The target is an HTH LytTR-type domain-containing protein from Clostridia.

Target sequence: MCKEKVSDIIYFERTGRKIVMYSRSSEAIAIYGSLAEIYNLLYDEGFEYINKSVVVNFYQVTNIKNNCVKFADGNYIEISRSRRTFIMDKFFDVVK

Starting nanobody, numbered sequentially rather than by an antibody scheme: EVQLVESGGGLVQAGGSLRLSCVASGIDFRLYGIAWYRQPPGNERDWVATILFGLEKYADSVKGRFTVSRDNAKNTLYLQMNSLEPEDTATYYCWDMIANIWGQGTLVTVSS

The two are predicted to dock like this:
């Protein structure tokens, strides 16, 4: 019933003036605000930008391959060129 | 439709405490993305605190003095404000990030 947790969030994606939040446990939800504000709330919870439009929960990333983060459902999102080294380092810090 | 109503504002001496309420009506309390903002007289609206899926985050200016909490049975979000300072004087608003709905605001005045 009330099963929403920050750990269930997979990623946020900016779509026009709204942000879409994708979660394991519920349908996608559009929210208002800026992606920068979302990042500022969650950076210390394992969330990070992988490109200018997407902030990802690295505890939900199963693999990084071919410059993409990949999730359990097979979905994947490309890492921007300028962030590739940083994101690889962050993934190794999170993975256990 | 979603409506948010703030209450609990008033006049308080510096160093005092006040608890604001934000009551949601017309919907189930599944408001897991709710924020408090404040607008000091003649100034822009400033972020105060956010509760997101039980995670609580605070602006540096209020950290350690203000606490958010919620009562799901009453569809109410609270802002407990302690050690109030004159600079905390503002109209306080709650905002539902999903519905993009703001409350009408409740005025807090902190006298020296």
């Amino acid at each position: 019933m009330c099963k929403e947790k920050v750990s269930d969030i997979i990623y946020f994606e900016r779509t026009g003036r709204k942000i879409v939040m994708y979660s394991r446990s519920s349908e996608a939800i559009a929210i208002y605000g800026s992606l920068a504000e979302i990042y500022n709330l969650l950076y210390d919870e394992g969330f990070e930008y992988i490109n200018k439009s997407v902030v990802v929960n690295f505890y939900q990333v199963t693999n990084i391959k071919n410059n993409c983060v990949k999730f359990a459902d097979g979905n994947y999102i490309e890492i921007s060129r300028s962030r590739r080294t940083f994101i690889m380092d962050k993934f190794f810090d999170v993975v256990k | 439709e979603v409506q948010l109503v703030e209450s609990g504002g008033g006049l308080v001496q510096a160093g005092g405490s006040l608890r604001l309420s934000c009551v949601a009506s017309g919907i189930d309390f599944r408001l897991y993305g709710i924020a408090w903002y404040r607008q000091p007289p003649g100034n822009e609206r400033d972020w105060v605190a956010t509760i997101l899926f039980g995670l609580e985050k605070y602006a540096d200016s209020v950290k350690g003095r203000f606490t958010v909490s919620r009562d799901n049975a009453k569809n109410t979000l609270y802002l407990q404000m302690n050690s109030l300072e004159p600079e905390d004087t503002a109209t306080y608003y709650c905002w539902d990030m999903i519905a993009n709905i703001w409350g009408q605001g409740t005025l807090v005045t902190v006298s020296s």

All structures and binding changes described here are computational predictions, not experimental observations.

The first mutant carries L55->I in CDR2, and predicted binding is reduced against the starting design, which remains the baseline. Leucine rests against target V6 and E45, whereas the isoleucine mutant cannot be placed confidently on the target. Both side chains are hydrophobic, so branching closer to the backbone may be what fits poorly.

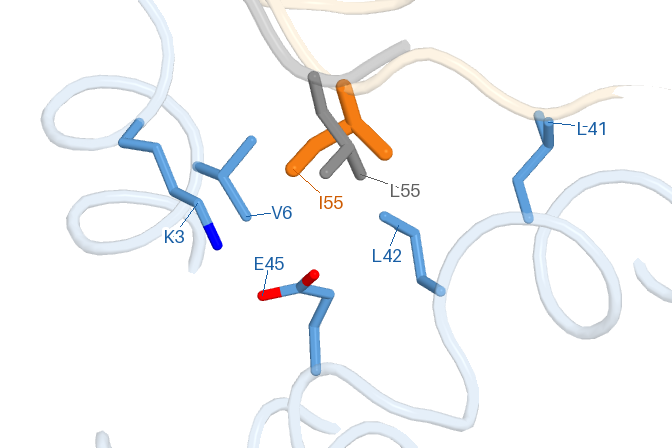
L55->I near target V6, L41, L42 and E45, with the old side chain gray, the new one orange and target residues blue. Dashes in these pictures mark polar contacts in a single prediction; some don't hold up in repeat predictions, and the text doesn't count them.

N100->I, in CDR3, is predicted to be severely damaging. Asparagine lies against target Y32, and the mutant has no reliable binding geometry. With no new contacts to inspect the cause is uncertain, but an aromatic neighbor is apparently not enough to justify a hydrophobic residue here.

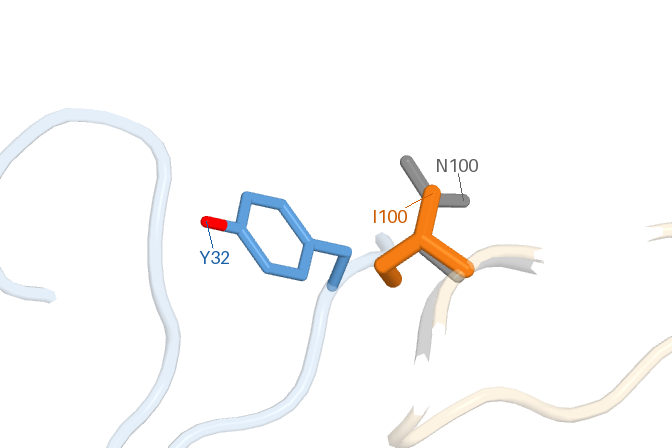
N100->I beside target Y32.

With G54->D in CDR2 and I98->F in CDR3, predicted affinity rises, and this mutant becomes the baseline. Glycine made no consistent contact, while aspartate leans on target K5 and hydrogen-bonds to the backbone of V6. Isoleucine reached target I29, and the larger phenylalanine also covers M21 and I31, a hydrophobic strand surface well suited to a ring. Binder L52 gains target V6 and L41 as binder W47 leaves L41. Either substitution, or both, could supply the benefit.

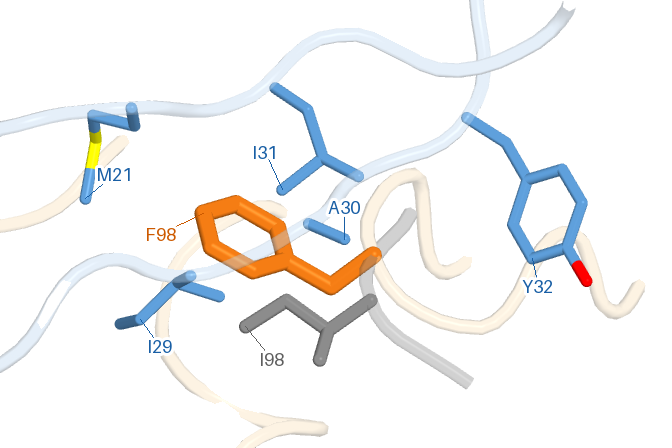
I98->F among target M21, I29, A30, I31 and Y32.

The pair D54->L and F98->T comes out behind in the prediction, and neither is kept. Leucine cannot make aspartate's side-chain hydrogen bond and only grazes target C2, E4 and K5. Small, polar threonine gives up M21 and merely brushes the target from I29 to Y32. Both positions lose contacts they had just acquired, which probably explains the decline.

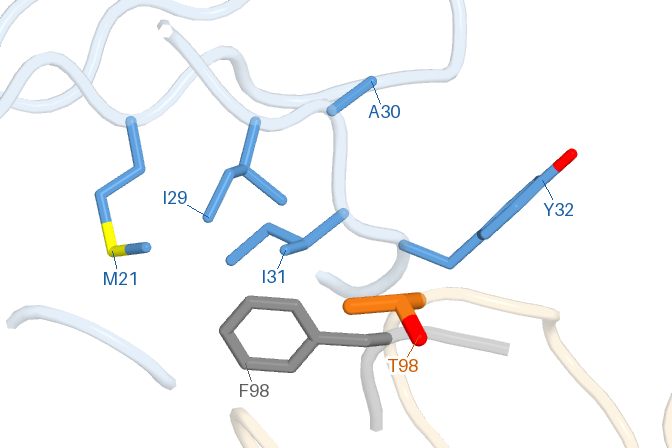
F98->T against target M21, I29, I31 and Y32.

Combining Y32->F in CDR1 with the reversion D54->G lowers predicted affinity sharply. In the baseline, binder Y32 just skims target C2 and E4, while D54 bonds to the target's V6 backbone. The mutant yields no dependable complex. Losing that bond may matter, but the starting design managed with glycine, so the missing tyrosine hydroxyl could also contribute.

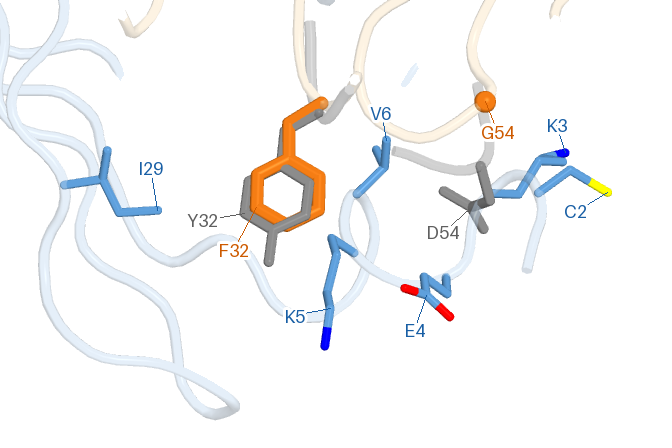
D54->G and Y32->F near target C2, E4, K5, V6 and I29.

Binder Y32->L together with L55->G is predicted to be very damaging, and the baseline stays. Again the mode of binding is uncertain. Glycine removes the side chain that lay on target V6 and E45 and may loosen CDR2, while leucine replaces a ring that has little direct contact. Their effects cannot be separated, though the result is consistent with position 55 needing leucine's shape.

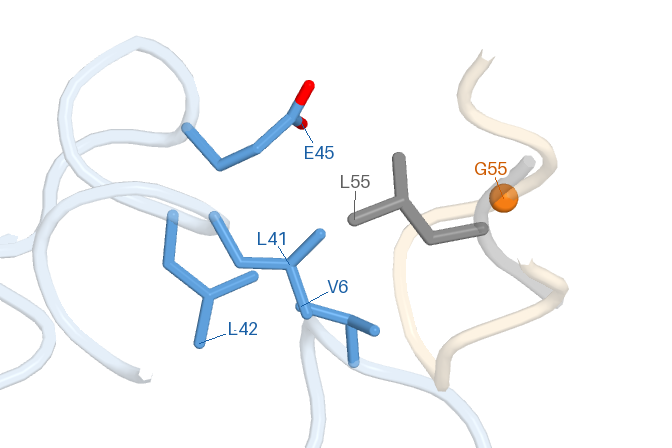
L55->G near target V6, L41, L42 and E45, with the mutant superposed on the earlier design's pose.

T50->M in CDR2 is tolerated, with predicted binding essentially unchanged, and is not carried forward. Methionine touches target L41 as threonine does. Binder Y37 and W95 pick up target E37, and binder W47 returns to L41. However, binder L52 and K57 stop packing against L41, and M97 loses its backbone hydrogen bond to target Y32. The gains and losses seem to cancel.

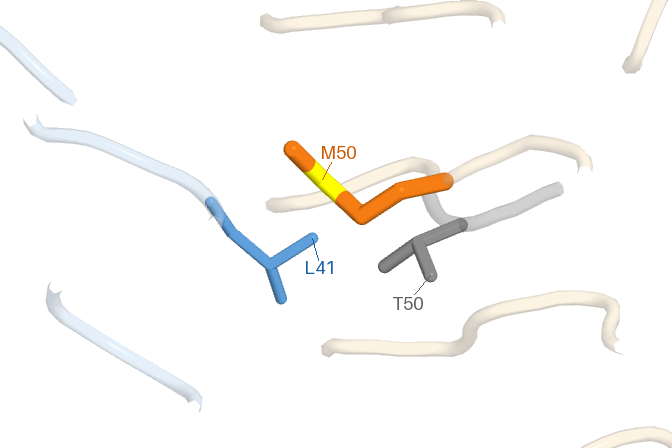
T50->M next to target L41.

Predicted affinity falls for the mutant with F53->I in CDR2 and N100->D. Isoleucine preserves phenylalanine's contacts with target E4, K5, V6, I9 and M21, but aspartate no longer stays against target Y32. The backbone bond from binder M97 to that tyrosine disappears, and binder F98 leaves target M21. The visible losses lie mostly in CDR3, although a less complete fit at position 53 may share the blame.

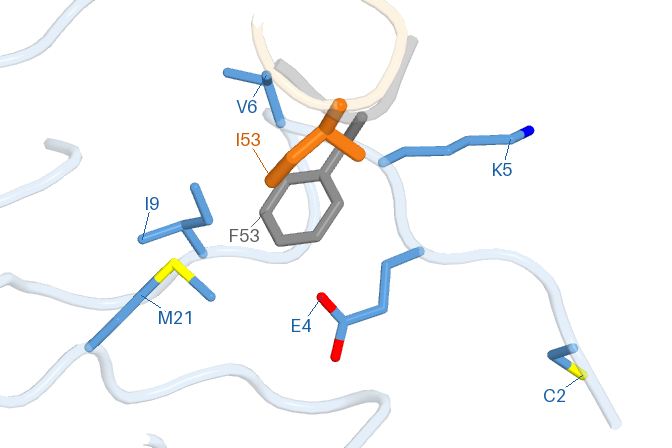
F53->I surrounded by target C2, E4, K5, V6, I9 and M21.

F98->Y with N100->R also leaves predicted binding reduced. Tyrosine keeps target I31 but loses M21 and I29, perhaps because its hydroxyl is ill suited to that nonpolar surface. Arginine trades the contact with target Y32 for a salt bridge to E37, and binder M97 again loses its backbone bond. The new charge pair does not appear to compensate, and the baseline is retained.

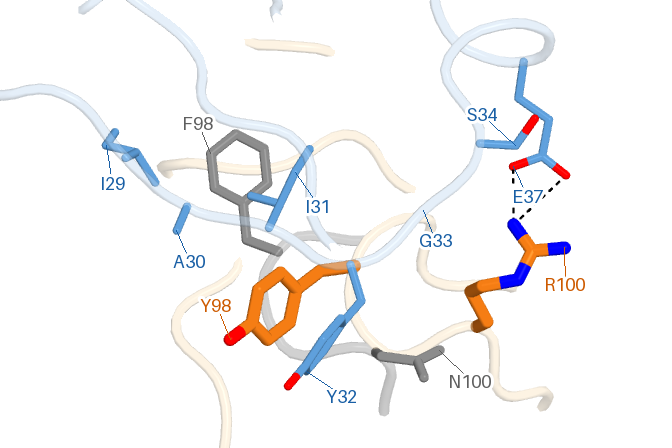
F98->Y and N100->R near target I29, I31, Y32 and E37.

M97->Y, in CDR3, is predicted to be advantageous and joins the baseline. Methionine contributed a backbone hydrogen bond to target Y32. Tyrosine bonds through its backbone to target G33 instead and lays its ring against E37 and L41 on the helix. Binder F98 and N100 now hydrogen-bond to the backbone of target Y32, and binder W95 reaches E37. As the only substitution, it earns the credit, probably because the ring adds packing while the loop stays anchored to the target backbone.

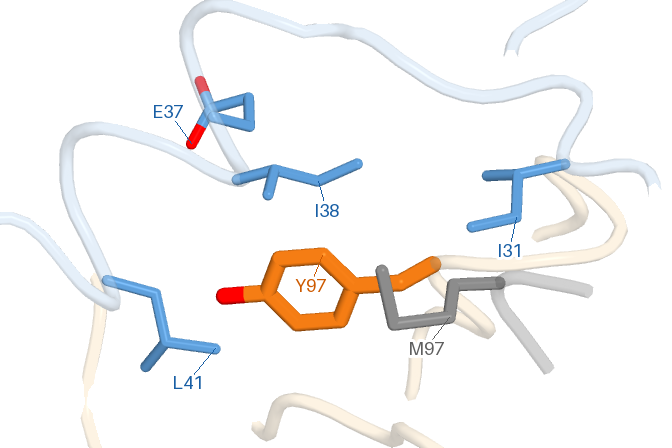
M97->Y beside target I31, E37, I38 and L41.

The N100->M mutant comes out behind this baseline in the prediction. Methionine still touches target Y32 and G33 but lacks the amide, and the hydrogen bond to the Y32 backbone is gone. Binder F98 gains target I38, while binder L52 and L55 lose V6 and W95 loses E37. A longer side chain may shift the whole interface unfavorably.

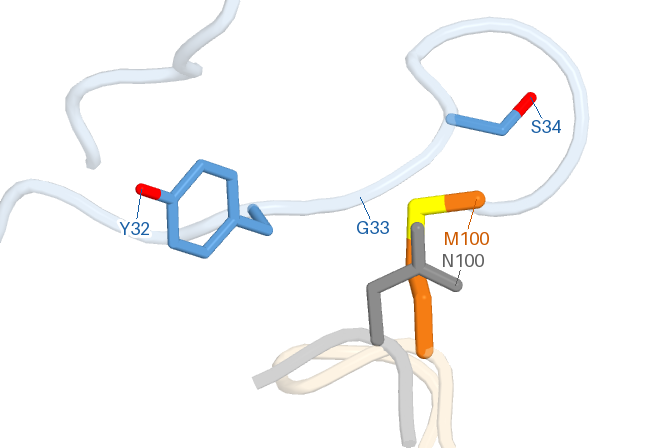
N100->M alongside target Y32, G33 and S34.

With L52->M in CDR2 and Y97->W, predicted affinity falls steeply. Leucine spanned target V6, L41 and L42, of which methionine keeps only L41. Tryptophan sits on target I38 and L41 but forfeits the E37 contact and the backbone bond to G33, and binder N100 loses its hydrogen bond too. The larger ring may displace CDR3, though the thinner packing at position 52 is an equally plausible cause.

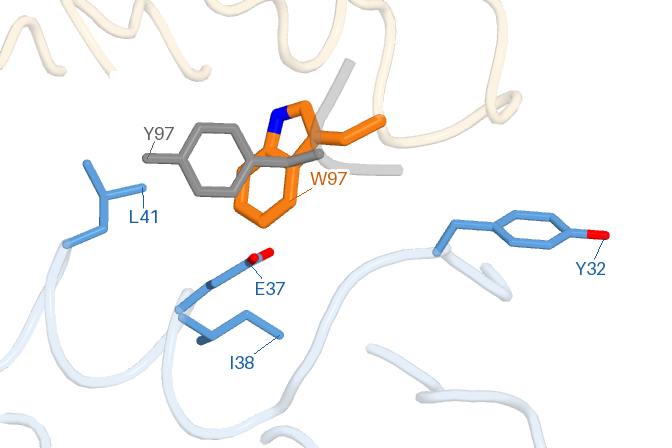
Y97->W near target Y32, E37, I38 and L41.

F53->L plus D54->E is predicted to be strongly damaging. Leucine retains target E4, K5, V6 and I9 but falls short of C2 and M21. Glutamate maintains the bond to the V6 backbone and the K5 contact, and also packs against V6, which binder L52 leaves. Binder Y97 switches its backbone bond from target G33 to Y32. The missing ring is a likely cause, but the longer acid could also be moving the loop.

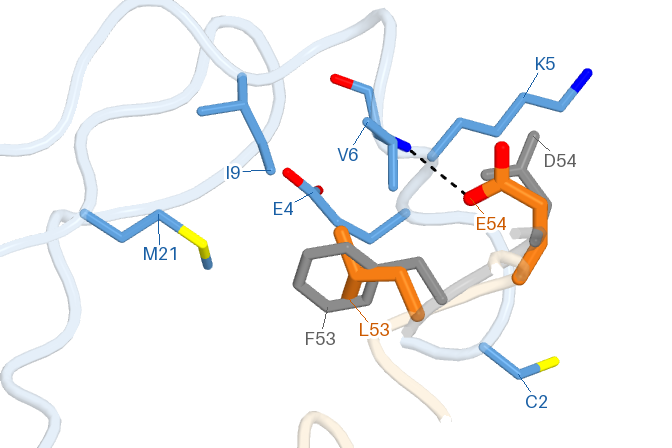
F53->L and D54->E among target C2, E4, K5, V6, I9 and M21.

Predicted binding is greatly reduced by F53->K with A99->F in CDR3, so the baseline holds. Lysine keeps phenylalanine's contacts except target C2 and adds a salt bridge to E4, yet it brings a charge close to nonpolar V6, I9 and M21, which may be costly. Phenylalanine at 99 hardly reaches target Y32, just like alanine. Binder D54 gains a backbone bond to target E4, but binder Y97 and N100 lose their bonds to target G33 and Y32.

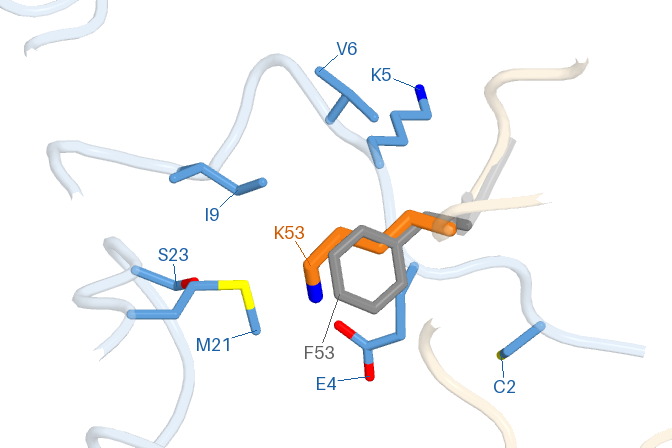
F53->K near target E4, K5, V6, I9 and M21.

The mutant combining F29->P in CDR1 with N100->G comes out ahead in the prediction and becomes the baseline. Neither residue at binder position 29 holds a contact, and glycine gives up asparagine's hydrogen bond, only brushing target Y32. The gains are elsewhere: binder R30 pairs its backbone with target E4, L31 packs against E4, and W47 regains L41. Binder Y32 and L52 lose target I29 and L42, respectively, and K57 loses its bond to the L41 backbone. Proline may reshape CDR1 and glycine may let CDR3 settle, but neither is tested alone.

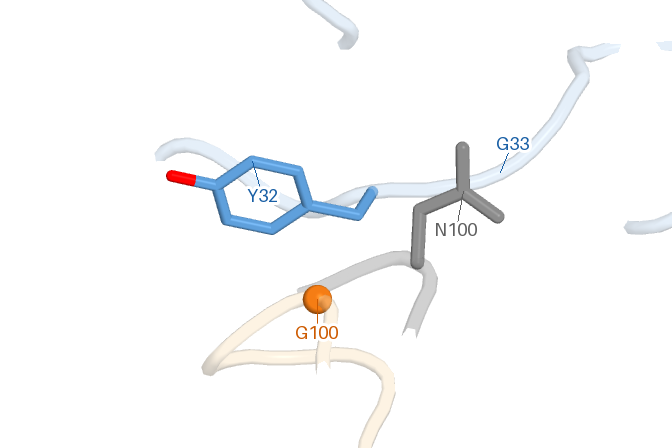
N100->G beside target Y32 and G33.

R30->N with I34->M, both in CDR1, is tolerated, leaving predicted affinity about level, and neither is adopted. Arginine lay against target M1 and made the backbone bond to E4, whereas asparagine has no lasting contact. Binder position 34 stays off the interface with either side chain. Binder L31 also loses target E4, and Y97 loses I38. The contacts do not explain why this costs so little, and they caution against crediting CDR1 contacts for the preceding gain.

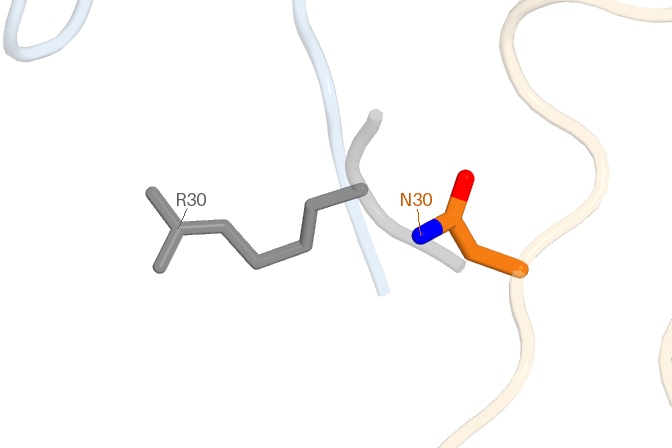
R30->N with the earlier binder superposed on the new pose, where no target residue is near enough to be drawn.

The best design carries F29->P, G54->D, M97->Y, I98->F and N100->G. It is predicted to bind far better than the starting nanobody, with a confidently modelled interface.

Final sequence: EVQLVESGGGLVQAGGSLRLSCVASGIDPRLYGIAWYRQPPGNERDWVATILFDLEKYADSVKGRFTVSRDNAKNTLYLQMNSLEPEDTATYYCWDYFAGIWGQGTLVTVSS

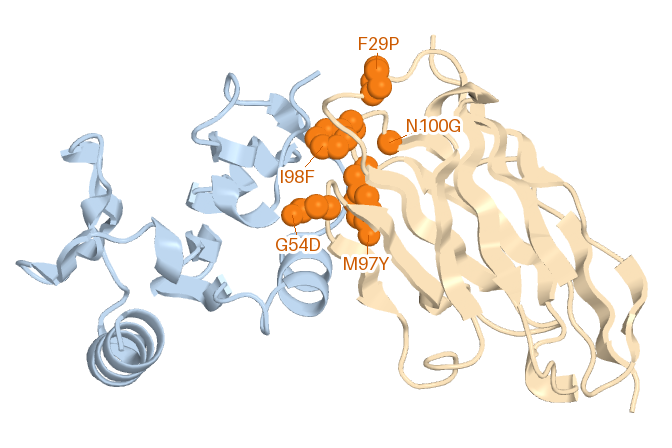
The whole final complex, with the target pale blue, the binder pale orange and side chains that differ from the start as orange spheres.

The predictions favor a binder that covers this target's hydrophobic surfaces while hydrogen-bonding to its exposed backbone. In CDR2, they favor phenylalanine at 53 against target V6, I9 and M21, aspartate at 54 by K5 and the V6 backbone, and leucines at 52 and 55 flanking V6. Binder W47, T50 and L52 gather around target L41, and binder K57 supplies a positive charge for D44 and E45. In CDR3, they favor phenylalanine at 98 over target M21, I29 and I31, and tyrosine at 97, which in the final complex packs against I38 and bonds to the Y32 backbone. Binder W95 rests on that same target tyrosine. Position 100 does best as glycine, at least when paired with proline at 29.

The predictions argue against isoleucine or methionine at 100 and isoleucine at 55. With less certainty, since these changes come in pairs, they also disfavor replacing binder Y32, F53 or F98, enlarging Y97 to tryptophan, and pursuing salt bridges at the expense of hydrophobic packing or backbone hydrogen bonds.